Computed substitutions in an antibody Fv against acyl carrier protein

The target was acyl carrier protein from Gammaproteobacteria, and the binder was an antibody Fv whose heavy and light chains are marked H: and L:, each numbered sequentially from its first residue.

Target sequence: MEKYSIAQQALLAEVGRILDEPDIRPTDHFIELGGNSMLALQVASMLKEQQIEINVAQLLGDRLENVFIEFTETQLESCE

Starting design, heavy chain then light chain: VH: EVQLQQSGTVLARPGASVKMSCEASGYTSTRNFSHWLKKRPGQGLEWIGTIIAKSGVTSYNQRFKGKAKLTAVTSTSTAYMELSSLTNEDSAVYYCTRTAIYSKNSFALLYWGQGTTLTVSS VL: DIQMTQTTSSLSASLGDRVTISCRASQDISNYLTWYQQKPDGTVKLLIYYTDSLQSGVPSRFSGSGSGTDYSLTISNLEQEDVANYFCQQDFDFPLTFGGGTKLEIK

Backbone model:
Amino acid sequence: MEKYSIAQQALLAEVGRILDEPDIRPTDHFIELGGNSMLALQVASMLKEQQIEINVAQLLGDRLENVFIEFTETQLESCE
Amino acid sequence: EVQLQQSGTVLARPGASVKMSCEASGYTSTRNFSHWLKKRPGQGLEWIGTIIAKSGVTSYNQRFKGKAKLTAVTSTSTAYMELSSLTNEDSAVYYCTRTAIYSKNSFALLYWGQGTTLTVSS
Amino acid sequence: DIQMTQTTSSLSASLGDRVTISCRASQDISNYLTWYQQKPDGTVKLLIYYTDSLQSGVPSRFSGSGSGTDYSLTISNLEQEDVANYFCQQDFDFPLTFGGGTKLEIK
């Protein structure tokens, strides 16, 4: 059973926190949950503080599970 | 008390670039929205774009993509806007603003700078 | 883009009057509607956010109402200091957009 990636879990957590919605599902749409472009920018900003990049247009237009997500190159290349 | 101090009047020639500044004094969150607005005589305010200083995330009005570039320096509480390839249409007063409330119920512009006048002439 | 329209550009009223200023959006903005006061010296003051929430320090004679596409600012018991330009702004969707303003004068 594949788990959601850490980045996907972070996206769902931030969406839930910003929308004050505790029961976010990967199949939900941000707009249908009460989101807007200002709230989407806040989600993107909070995730970027965690070195996670998201596609804001997909956040506004697609199911949460389909939003393109990646860790920044800096975080992935951190090693001893 | 938060105050936004904008850089001074700019006289420029067509084709040049200008970089304006907006420095906040007093406490503001680096996660608040910092907006830039354009005002021309006889016209309403136009939103240019937004930056969140903490993350560097930006959003631009499509009409200003390629024209405006927003940056911010959190250590000096200063936001910057660079306008490039200036034309007479860029002559305007430019305002910086910041939100006061970080919640889903409000993105109101509580703090306003005094404006920077840009005049582009041959 | 969401267009914000204030069809009344200028309004005259008497001291003590109740005046209402209208703002219409080209689509539903879910109560993300803000009112500003701009004094003749150019300074801008936030009055009301999220349709009907009064900003701290703003007199209670100011109130907001509306929903969907139609919003209003009401000033009861008009005072001389209320001479200003009043404009609305939607903060629902980017690009942020503003009404053209309604200039209030005392006759």
């Amino acid at each position: 059973m594949e788990k959601y990636s850490i980045a996907q879990q972070a996206l769902l957590a931030e969406v839930g926190r910003i929308l004050d919605e505790p029961d976010i599902r990967p199949t939900d749409h941000f707009i249908e949950l009460g989101g807007n472009s200002m709230l989407a920018l806040q989600v993107a900003s909070m995730l970027k503080e965690q070195q996670i990049e998201i596609n804001v247009a997909q956040l506004l237009g697609d199911r949460l599970e389909n939003v393109f997500i990646e860790f920044t190159e800096t975080q992935l290349e951190s090693c001893e | 008390e938060v105050q936004l101090q904008q850089s001074g009047t700019v006289l420029a020639r067509p084709g040049a670039s200008v970089k304006m500044s907006c420095e906040a004094s007093g406490y503001t969150s680096t996660r608040n929205f910092s907006h830039w607005l354009k005002k021309r005589p006889g016209q309403g305010l136009e939103w240019i774009g937004t930056i969140i200083a903490k993350s560097g995330v930006t959003s631009y009005n499509q009409r200003f993509k390629g024209k405006a570039k927003l940056t911010a320096v959190t250590s000096t509480s200063t936001a910057y806007m660079e306008l490039s390839s200036l034309t007479n249409e860029d002559s305007a007063v430019y305002y910086c603003t910041r939100t006061a409330i970080y919640s889903k119920n409000s993105f109101a512009l509580l703090y306003w700078g005094q404006g920077t006048t840009l005049t582009v002439s041959s | 883009d969401i267009q914000m329209t204030q069809t009344t550009s200028s309004l005259s009223a008497s001291l003590g009057d109740r005046v209402t200023i209208s703002c219409r959006a080209s689509q539903d903005i879910s109560n993300y509607l803000t009112w500003y006061q701009q004094k003749p010296d150019g300074t801008v003051k936030l009055l009301i956010y999220y349709t009907d929430s009064l900003q701290s320090g703003v007199p209670s004679r100011f109130s907001g109402s509306g929903s969907g596409t139609d919003y209003s600012l009401t000033i009861s018991n008009l005072e001389q200091e209320d001479v200003a330009n009043y404009f609305c702004q939607q903060d629902f969707d980017f690009p942020l957009t503003f009404g053209g303003g309604t200039k209030l004068e005392i006759k």

Structures and outcomes alike were computed: each effect described here comes from the interface score of a structure prediction model, and none has been confirmed by experiment.

The first design carried leucine in place of L:Phe92, in CDR-L3. It was expected to reduce affinity relative to the starting design, which remained the parent. In the parent, the backbone of L:Phe92 hydrogen-bonded to the target's Asn36. The leucine instead packed against the target's Ile31 and formed a backbone-to-backbone hydrogen bond with the target's Ser37. Across the interface, H:Arg31 lost its packing on Met46 of the target, and H:Lys54 its packing on Glu49. The smaller, non-aromatic side chain may simply have filled less space, although the mixed gains and losses do not settle the matter.

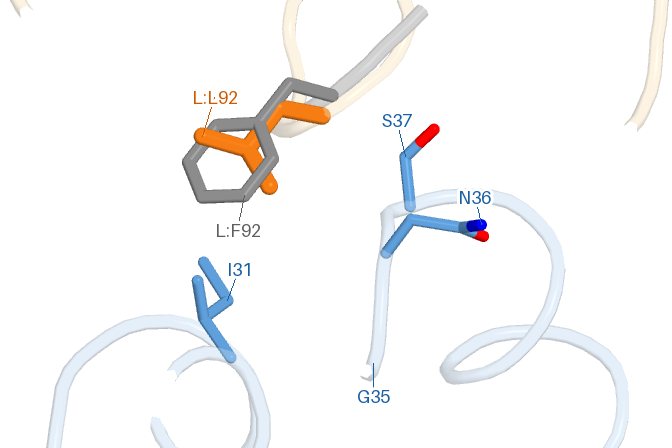
Leucine in place of L:Phe92, with the old binder laid onto the new pose: old side chain gray, new one orange, and the target's Ile31, Gly35, Asn36 and Ser37 blue. In every panel, a dashed line is a polar contact in that particular model; a bond that most other predictions lack is treated as absent in the text.

The next design combined three substitutions in the heavy chain: isoleucine in place of H:Phe33 in CDR-H1, and leucine in place of H:Ile52 and aspartate in place of H:Ser55, both in CDR-H2. The calculation strongly disfavored the combination, and the parent was unchanged. In the parent, H:Phe33 packed on the target's Met38, Leu41 and Gln42, H:Ile52 on Leu41 and Ser45, and H:Ser55 both packed on and hydrogen-bonded to Ser45. The model gave no trustworthy placement for any of the three new side chains, so their contacts cannot be read, and the large loss cannot be divided among them from this design alone.

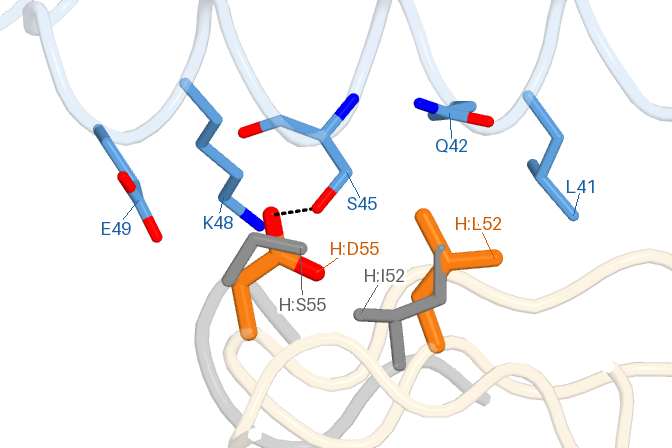
Leucine in place of H:Ile52 and aspartate in place of H:Ser55, with the target's Leu41, Gln42, Ser45, Lys48 and Glu49.

Aspartate in place of H:Ser55 was then computed alone. It ranked far lower than the parent, which was kept. The small, neutral serine had been hydrogen-bonded to the target's Ser45, and once more the model could not place its replacement reliably. A likely reason is charge, since aspartate brings a negative group into a region where the target presents Glu49. This one substitution was enough to produce a large predicted loss, though the preceding design's other two changes may still have added to its result.

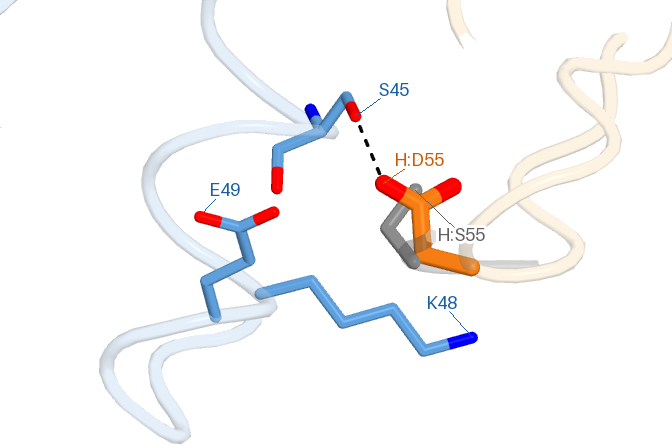
Aspartate in place of H:Ser55, with the target's Ser45, Lys48 and Glu49.

Proline in place of H:Ala53, also in CDR-H2, was computed to make almost no difference, and the parent was retained. Neither the alanine nor the proline held a lasting contact with the target. The absence of a direct role probably explains the flat result, and it suggests that the loop tolerated proline's stiffer backbone at this point.

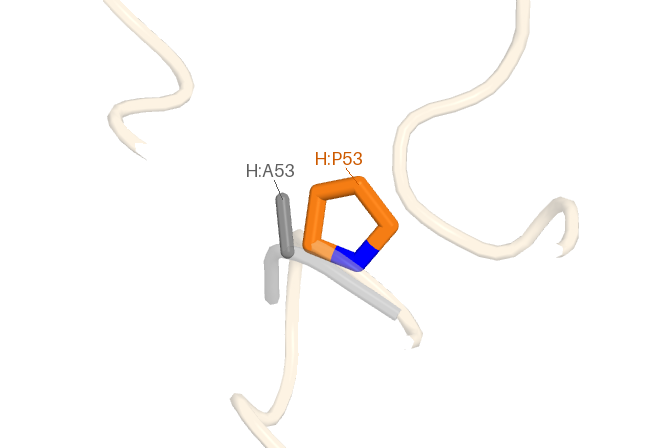
Proline in place of H:Ala53, with no target residue close enough to be drawn.

Another design joined asparagine in place of H:Tyr102 in CDR-H3 with methionine in place of L:Asp93 and leucine in place of L:Phe94, both in CDR-L3. Its predicted affinity was about level with the parent's, so it was not carried forward. H:Tyr102 had packed on the target's Gln42, and the asparagine made no steady contact. L:Asp93 had hydrogen-bonded to Ser37 of the target, whereas the methionine packed on Ile31 and Leu60. L:Phe94 had covered Ser37, Met38 and Leu41; the leucine kept Ser37 and Leu41 and added Leu60. The binder also shifted on the target. New greasy contacts may have offset the lost ones, but the three effects cannot be separated.

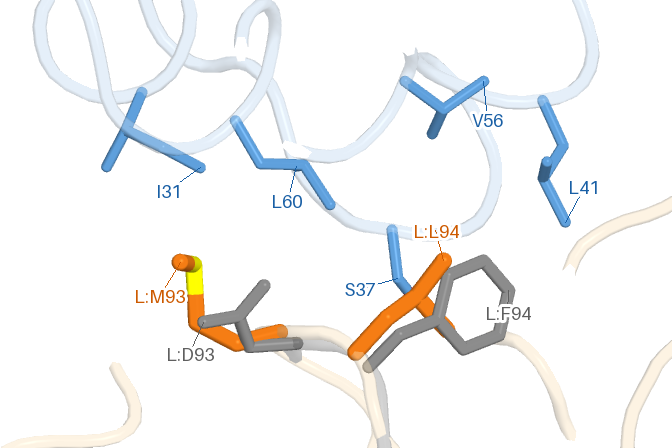
Leucine in place of L:Phe94 and methionine in place of L:Asp93, with the old binder laid onto the new pose and the target's Ile31, Ser37, Leu41, Val56 and Leu60.

The following design placed arginine in place of H:Asn105 in CDR-H3, asparagine in place of L:Tyr32 in CDR-L1 and leucine in place of L:Phe92 in CDR-L3. Together they were expected to enhance affinity, and all three were carried forward in a new parent. H:Asn105 had made no steady contact; the arginine side chain hydrogen-bonded to the backbone of the target's Leu19 and packed on Leu39, while its own backbone hydrogen-bonded to Asn36. L:Tyr32 had only grazed Asn36, to which the asparagine hydrogen-bonded. L:Leu92 again packed on Ile31 and paired with the backbone of Ser37. Since that leucine alone had ranked lower in the starting design, the gain probably depended on one or both of its partners, with the new polar contacts a plausible source.

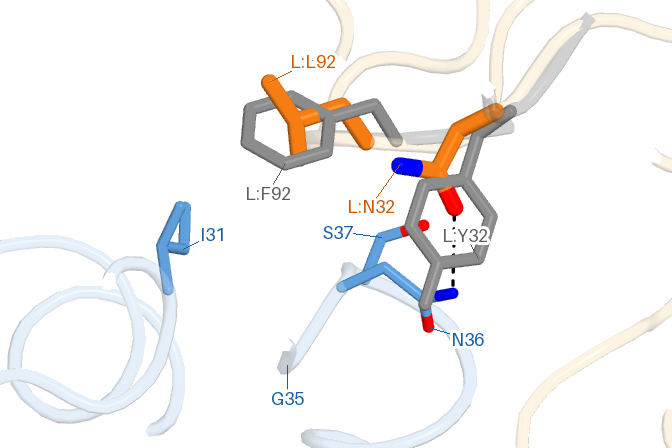
Leucine in place of L:Phe92 and asparagine in place of L:Tyr32, with the old binder laid onto the new pose and the target's Ile31, Gly35, Asn36 and Ser37.

Methionine in place of H:Phe107, in CDR-H3, was tried on this new parent. It was computed to be unfavorable, and the parent stood. Both side chains packed on the same three target residues, Met38, Leu39 and Gln42, so the list of direct contacts does not account for the loss. Nearby, H:His35 no longer packed on Met38, and the backbone of H:Arg105 gave up its hydrogen bond to Asn36. The flat aromatic ring may have suited this greasy patch better than a flexible chain.

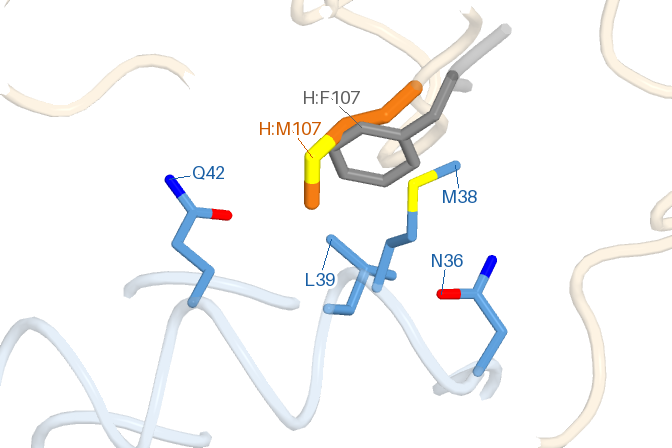
Methionine in place of H:Phe107, with the target's Asn36, Met38, Leu39 and Gln42.

With leucine in place of H:Thr50, at the base of CDR-H2, the design ranked lower than the parent, which was kept. Threonine and leucine both packed on the target's Leu41, but with leucine present H:Phe33 and H:Ile52 lost their own packing on that residue, and H:His35 left Met38. On the light chain, L:Asp93 gained a hydrogen bond to Ser37 and L:Phe94 gained packing on Met38. The larger side chain probably crowded its neighbors, costing more than it added.

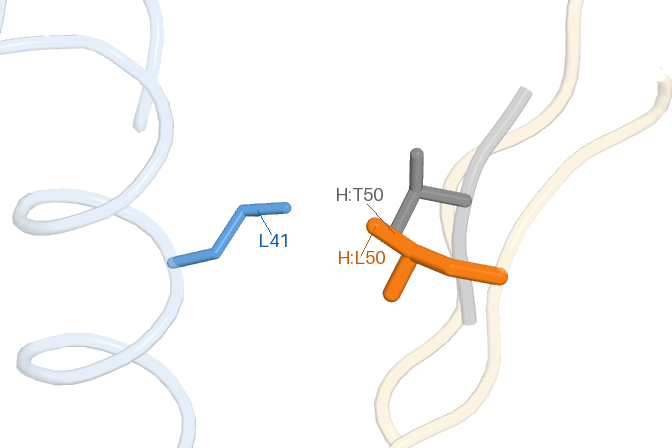
Leucine in place of H:Thr50, with the target's Leu41.

Asparagine in place of L:Phe94, in CDR-L3, was expected to hurt badly, and the parent was unchanged. The phenylalanine had packed on the target's Ser37, Leu41 and Val56. The asparagine stayed against Ser37 and hydrogen-bonded to it, but reached neither Leu41 nor Val56. One polar bond was apparently poor payment for a large aromatic surface lost from a greasy part of the target.

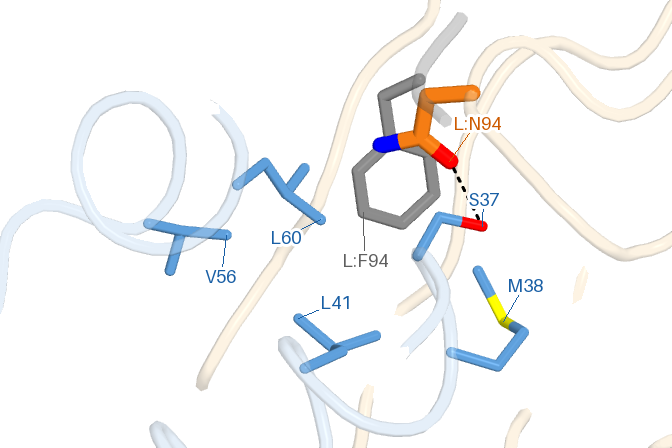
Asparagine in place of L:Phe94, with the target's Ser37, Met38, Leu41, Val56 and Leu60.

Proline in place of H:Lys104, in CDR-H3, was disfavored by the calculation, so the lysine remained. In this parent the lysine had only light contact with the target's Arg17, Ile18 and Leu39, and the proline had no steady contact at all. Other losses lay at a distance: H:Val57 came away from Leu41, and the backbone of H:Arg105 no longer hydrogen-bonded to Asn36. Proline's rigidity may have disturbed the loop, which would matter more than the slight contacts of the lysine itself.

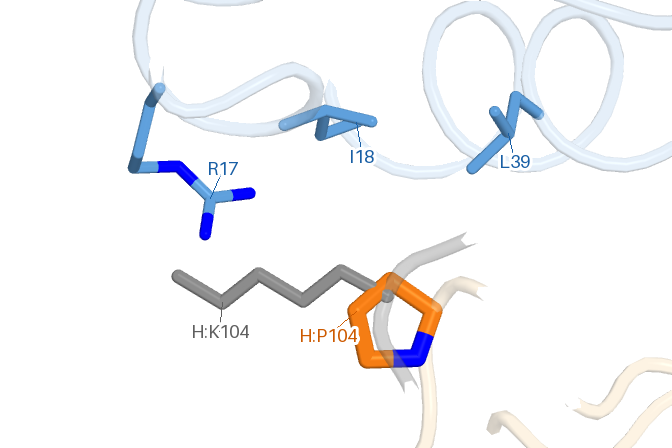
Proline in place of H:Lys104, with the target's Arg17, Ile18 and Leu39.

Lysine in place of H:Thr99, at the start of CDR-H3, ranked far lower, and the parent was retained. The threonine had only brushed the target's Met38, and the lysine found no lasting contact. The whole binder moved, and among the contacts lost were the packing of L:Phe94 on Val56 and the backbone hydrogen bond from H:Arg105 to Asn36. A long, charged side chain was probably hard to accommodate where a small one had sat beside a greasy residue.

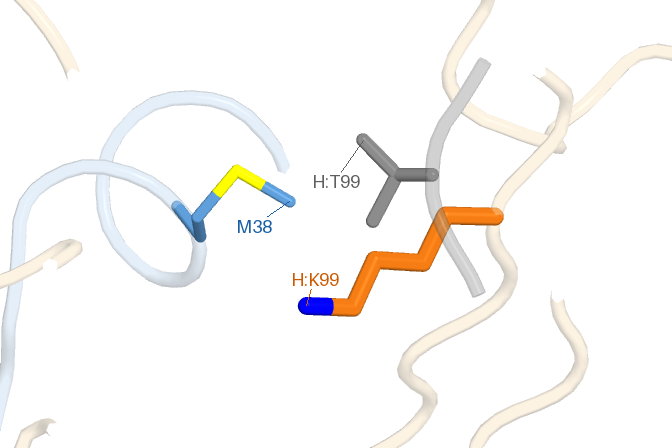
Lysine in place of H:Thr99, with the target's Met38.

Histidine in place of L:Asp91, in CDR-L3, left the predicted affinity essentially where it was, and the parent was kept. Both residues used their backbones to hydrogen-bond with the target's Ser37, and the histidine also packed on Met38. Because the backbone bonds did not depend on the side chain, the exchange may have had little to disturb; the added packing brought no clear benefit.

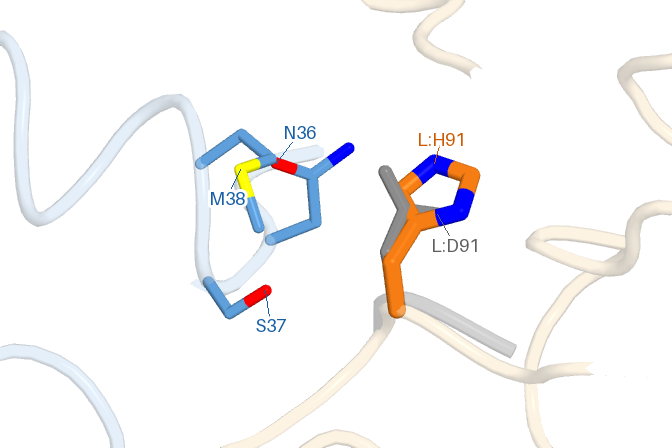
Histidine in place of L:Asp91, with the target's Asn36, Ser37 and Met38.

Alanine in place of L:Leu92, the CDR-L3 leucine carried in the parent, was expected to reduce affinity and was not adopted. The backbone pairing with the target's Ser37 survived, but the packing on Ile31 disappeared. Alanine was probably too small to reach that greasy side chain, which suggests that the side chain at this position contributed beyond the backbone bond.

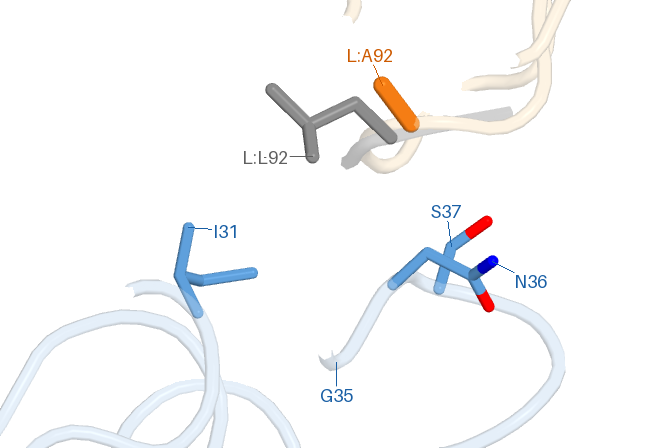
Alanine in place of L:Leu92, with the target's Ile31, Gly35, Asn36 and Ser37.

Glutamate in place of H:Ile101, in CDR-H3, ranked higher than the parent and was carried forward, giving a new parent with four substitutions. The isoleucine had scarcely met the target's Gln42, and the glutamate made no steady contact. Elsewhere, H:Tyr102 now packed on Gln42, the backbone of L:Leu92 hydrogen-bonded to Asn36, and the side chain of L:Asp93 bonded to the backbone of Ser37. Against these, H:His35 lost Met38 and H:Thr50 lost Leu41. The glutamate's effect was therefore indirect, and the contacts do not show clearly how it arose.

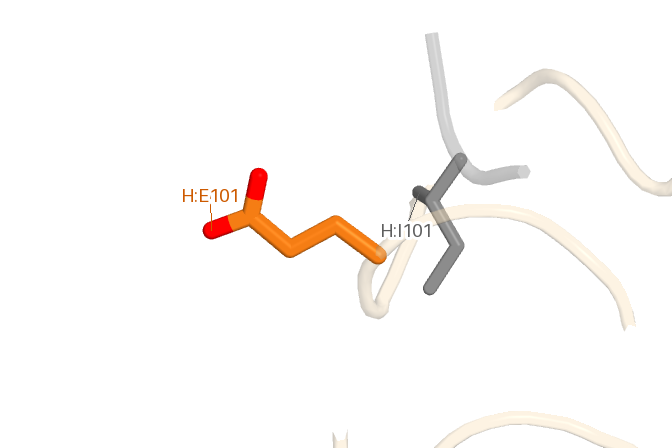
Glutamate in place of H:Ile101, with the old binder laid onto the new pose and no target residue close enough to be drawn.

Aspartate in place of H:Ser55, in CDR-H2, was computed again in this parent. It was strongly disfavored, and the serine stayed. This time the aspartate could be placed: it kept the hydrogen bond to the target's Ser45, packed on Ser45 and Lys48, and its backbone hydrogen-bonded to Lys48. It also lay close to Glu49, which carries the same negative charge. That repulsion is the likeliest reason for the loss, and it agrees with the earlier result at this position.

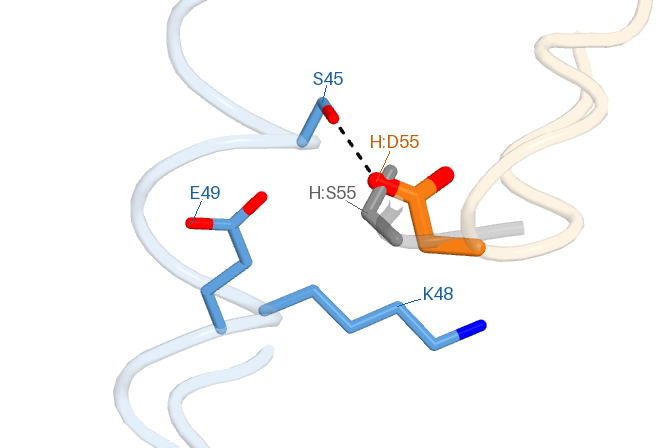
Aspartate in place of H:Ser55, with the target's Ser45, Lys48 and Glu49.

The best design overall was thus the parent with glutamate at H:101, arginine at H:105, asparagine at L:32 and leucine at L:92. It was predicted to bind better than the starting design, with moderate confidence in its interface.

Final design, heavy chain then light chain: VH: EVQLQQSGTVLARPGASVKMSCEASGYTSTRNFSHWLKKRPGQGLEWIGTIIAKSGVTSYNQRFKGKAKLTAVTSTSTAYMELSSLTNEDSAVYYCTRTAEYSKRSFALLYWGQGTTLTVSS VL: DIQMTQTTSSLSASLGDRVTISCRASQDISNNLTWYQQKPDGTVKLLIYYTDSLQSGVPSRFSGSGSGTDYSLTISNLEQEDVANYFCQQDLDFPLTFGGGTKLEIK

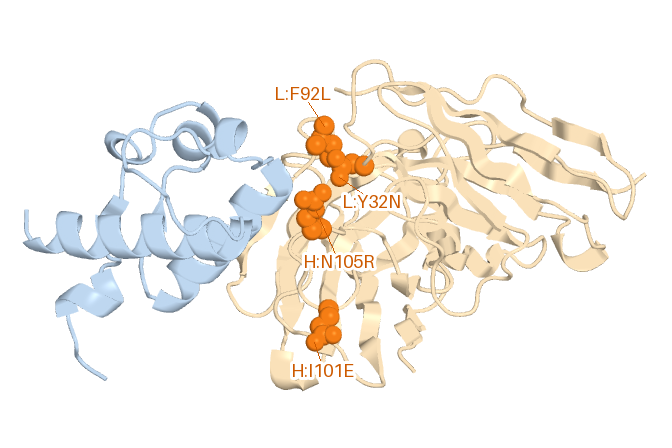
The whole final complex, with the target pale blue, the binder pale orange and the side chains that differ from the starting design shown as orange spheres.

Taken together, the predictions favored a binder that covers the target's Met38 and Leu41 with greasy side chains, keeps polar contacts at Asn36 and Ser37, and respects the charge of Glu49. At H:107 an aromatic ring was preferred to methionine. At L:94 phenylalanine was far better than asparagine; leucine appeared only in a combination that came out level, so it may be tolerable. H:Phe33 and H:Ile52 packed on the same greasy surface, but their own worth was never isolated. H:55 called for a small, neutral residue such as serine, and aspartate was to be avoided in both settings tested. H:50 and H:99 favored threonine over a bulkier leucine and a long, charged lysine, respectively. At L:92 a side chain larger than alanine was favored, although the choice between leucine and phenylalanine seemed to depend on the surrounding design. Arginine at H:105 and asparagine at L:32 were supported only as part of a group, and their direct contacts were not among the steady ones in the final model. Glutamate at H:101 was favored on its own, without touching the target. Proline was best kept out of H:104, whereas H:53 accepted it without evident gain or harm.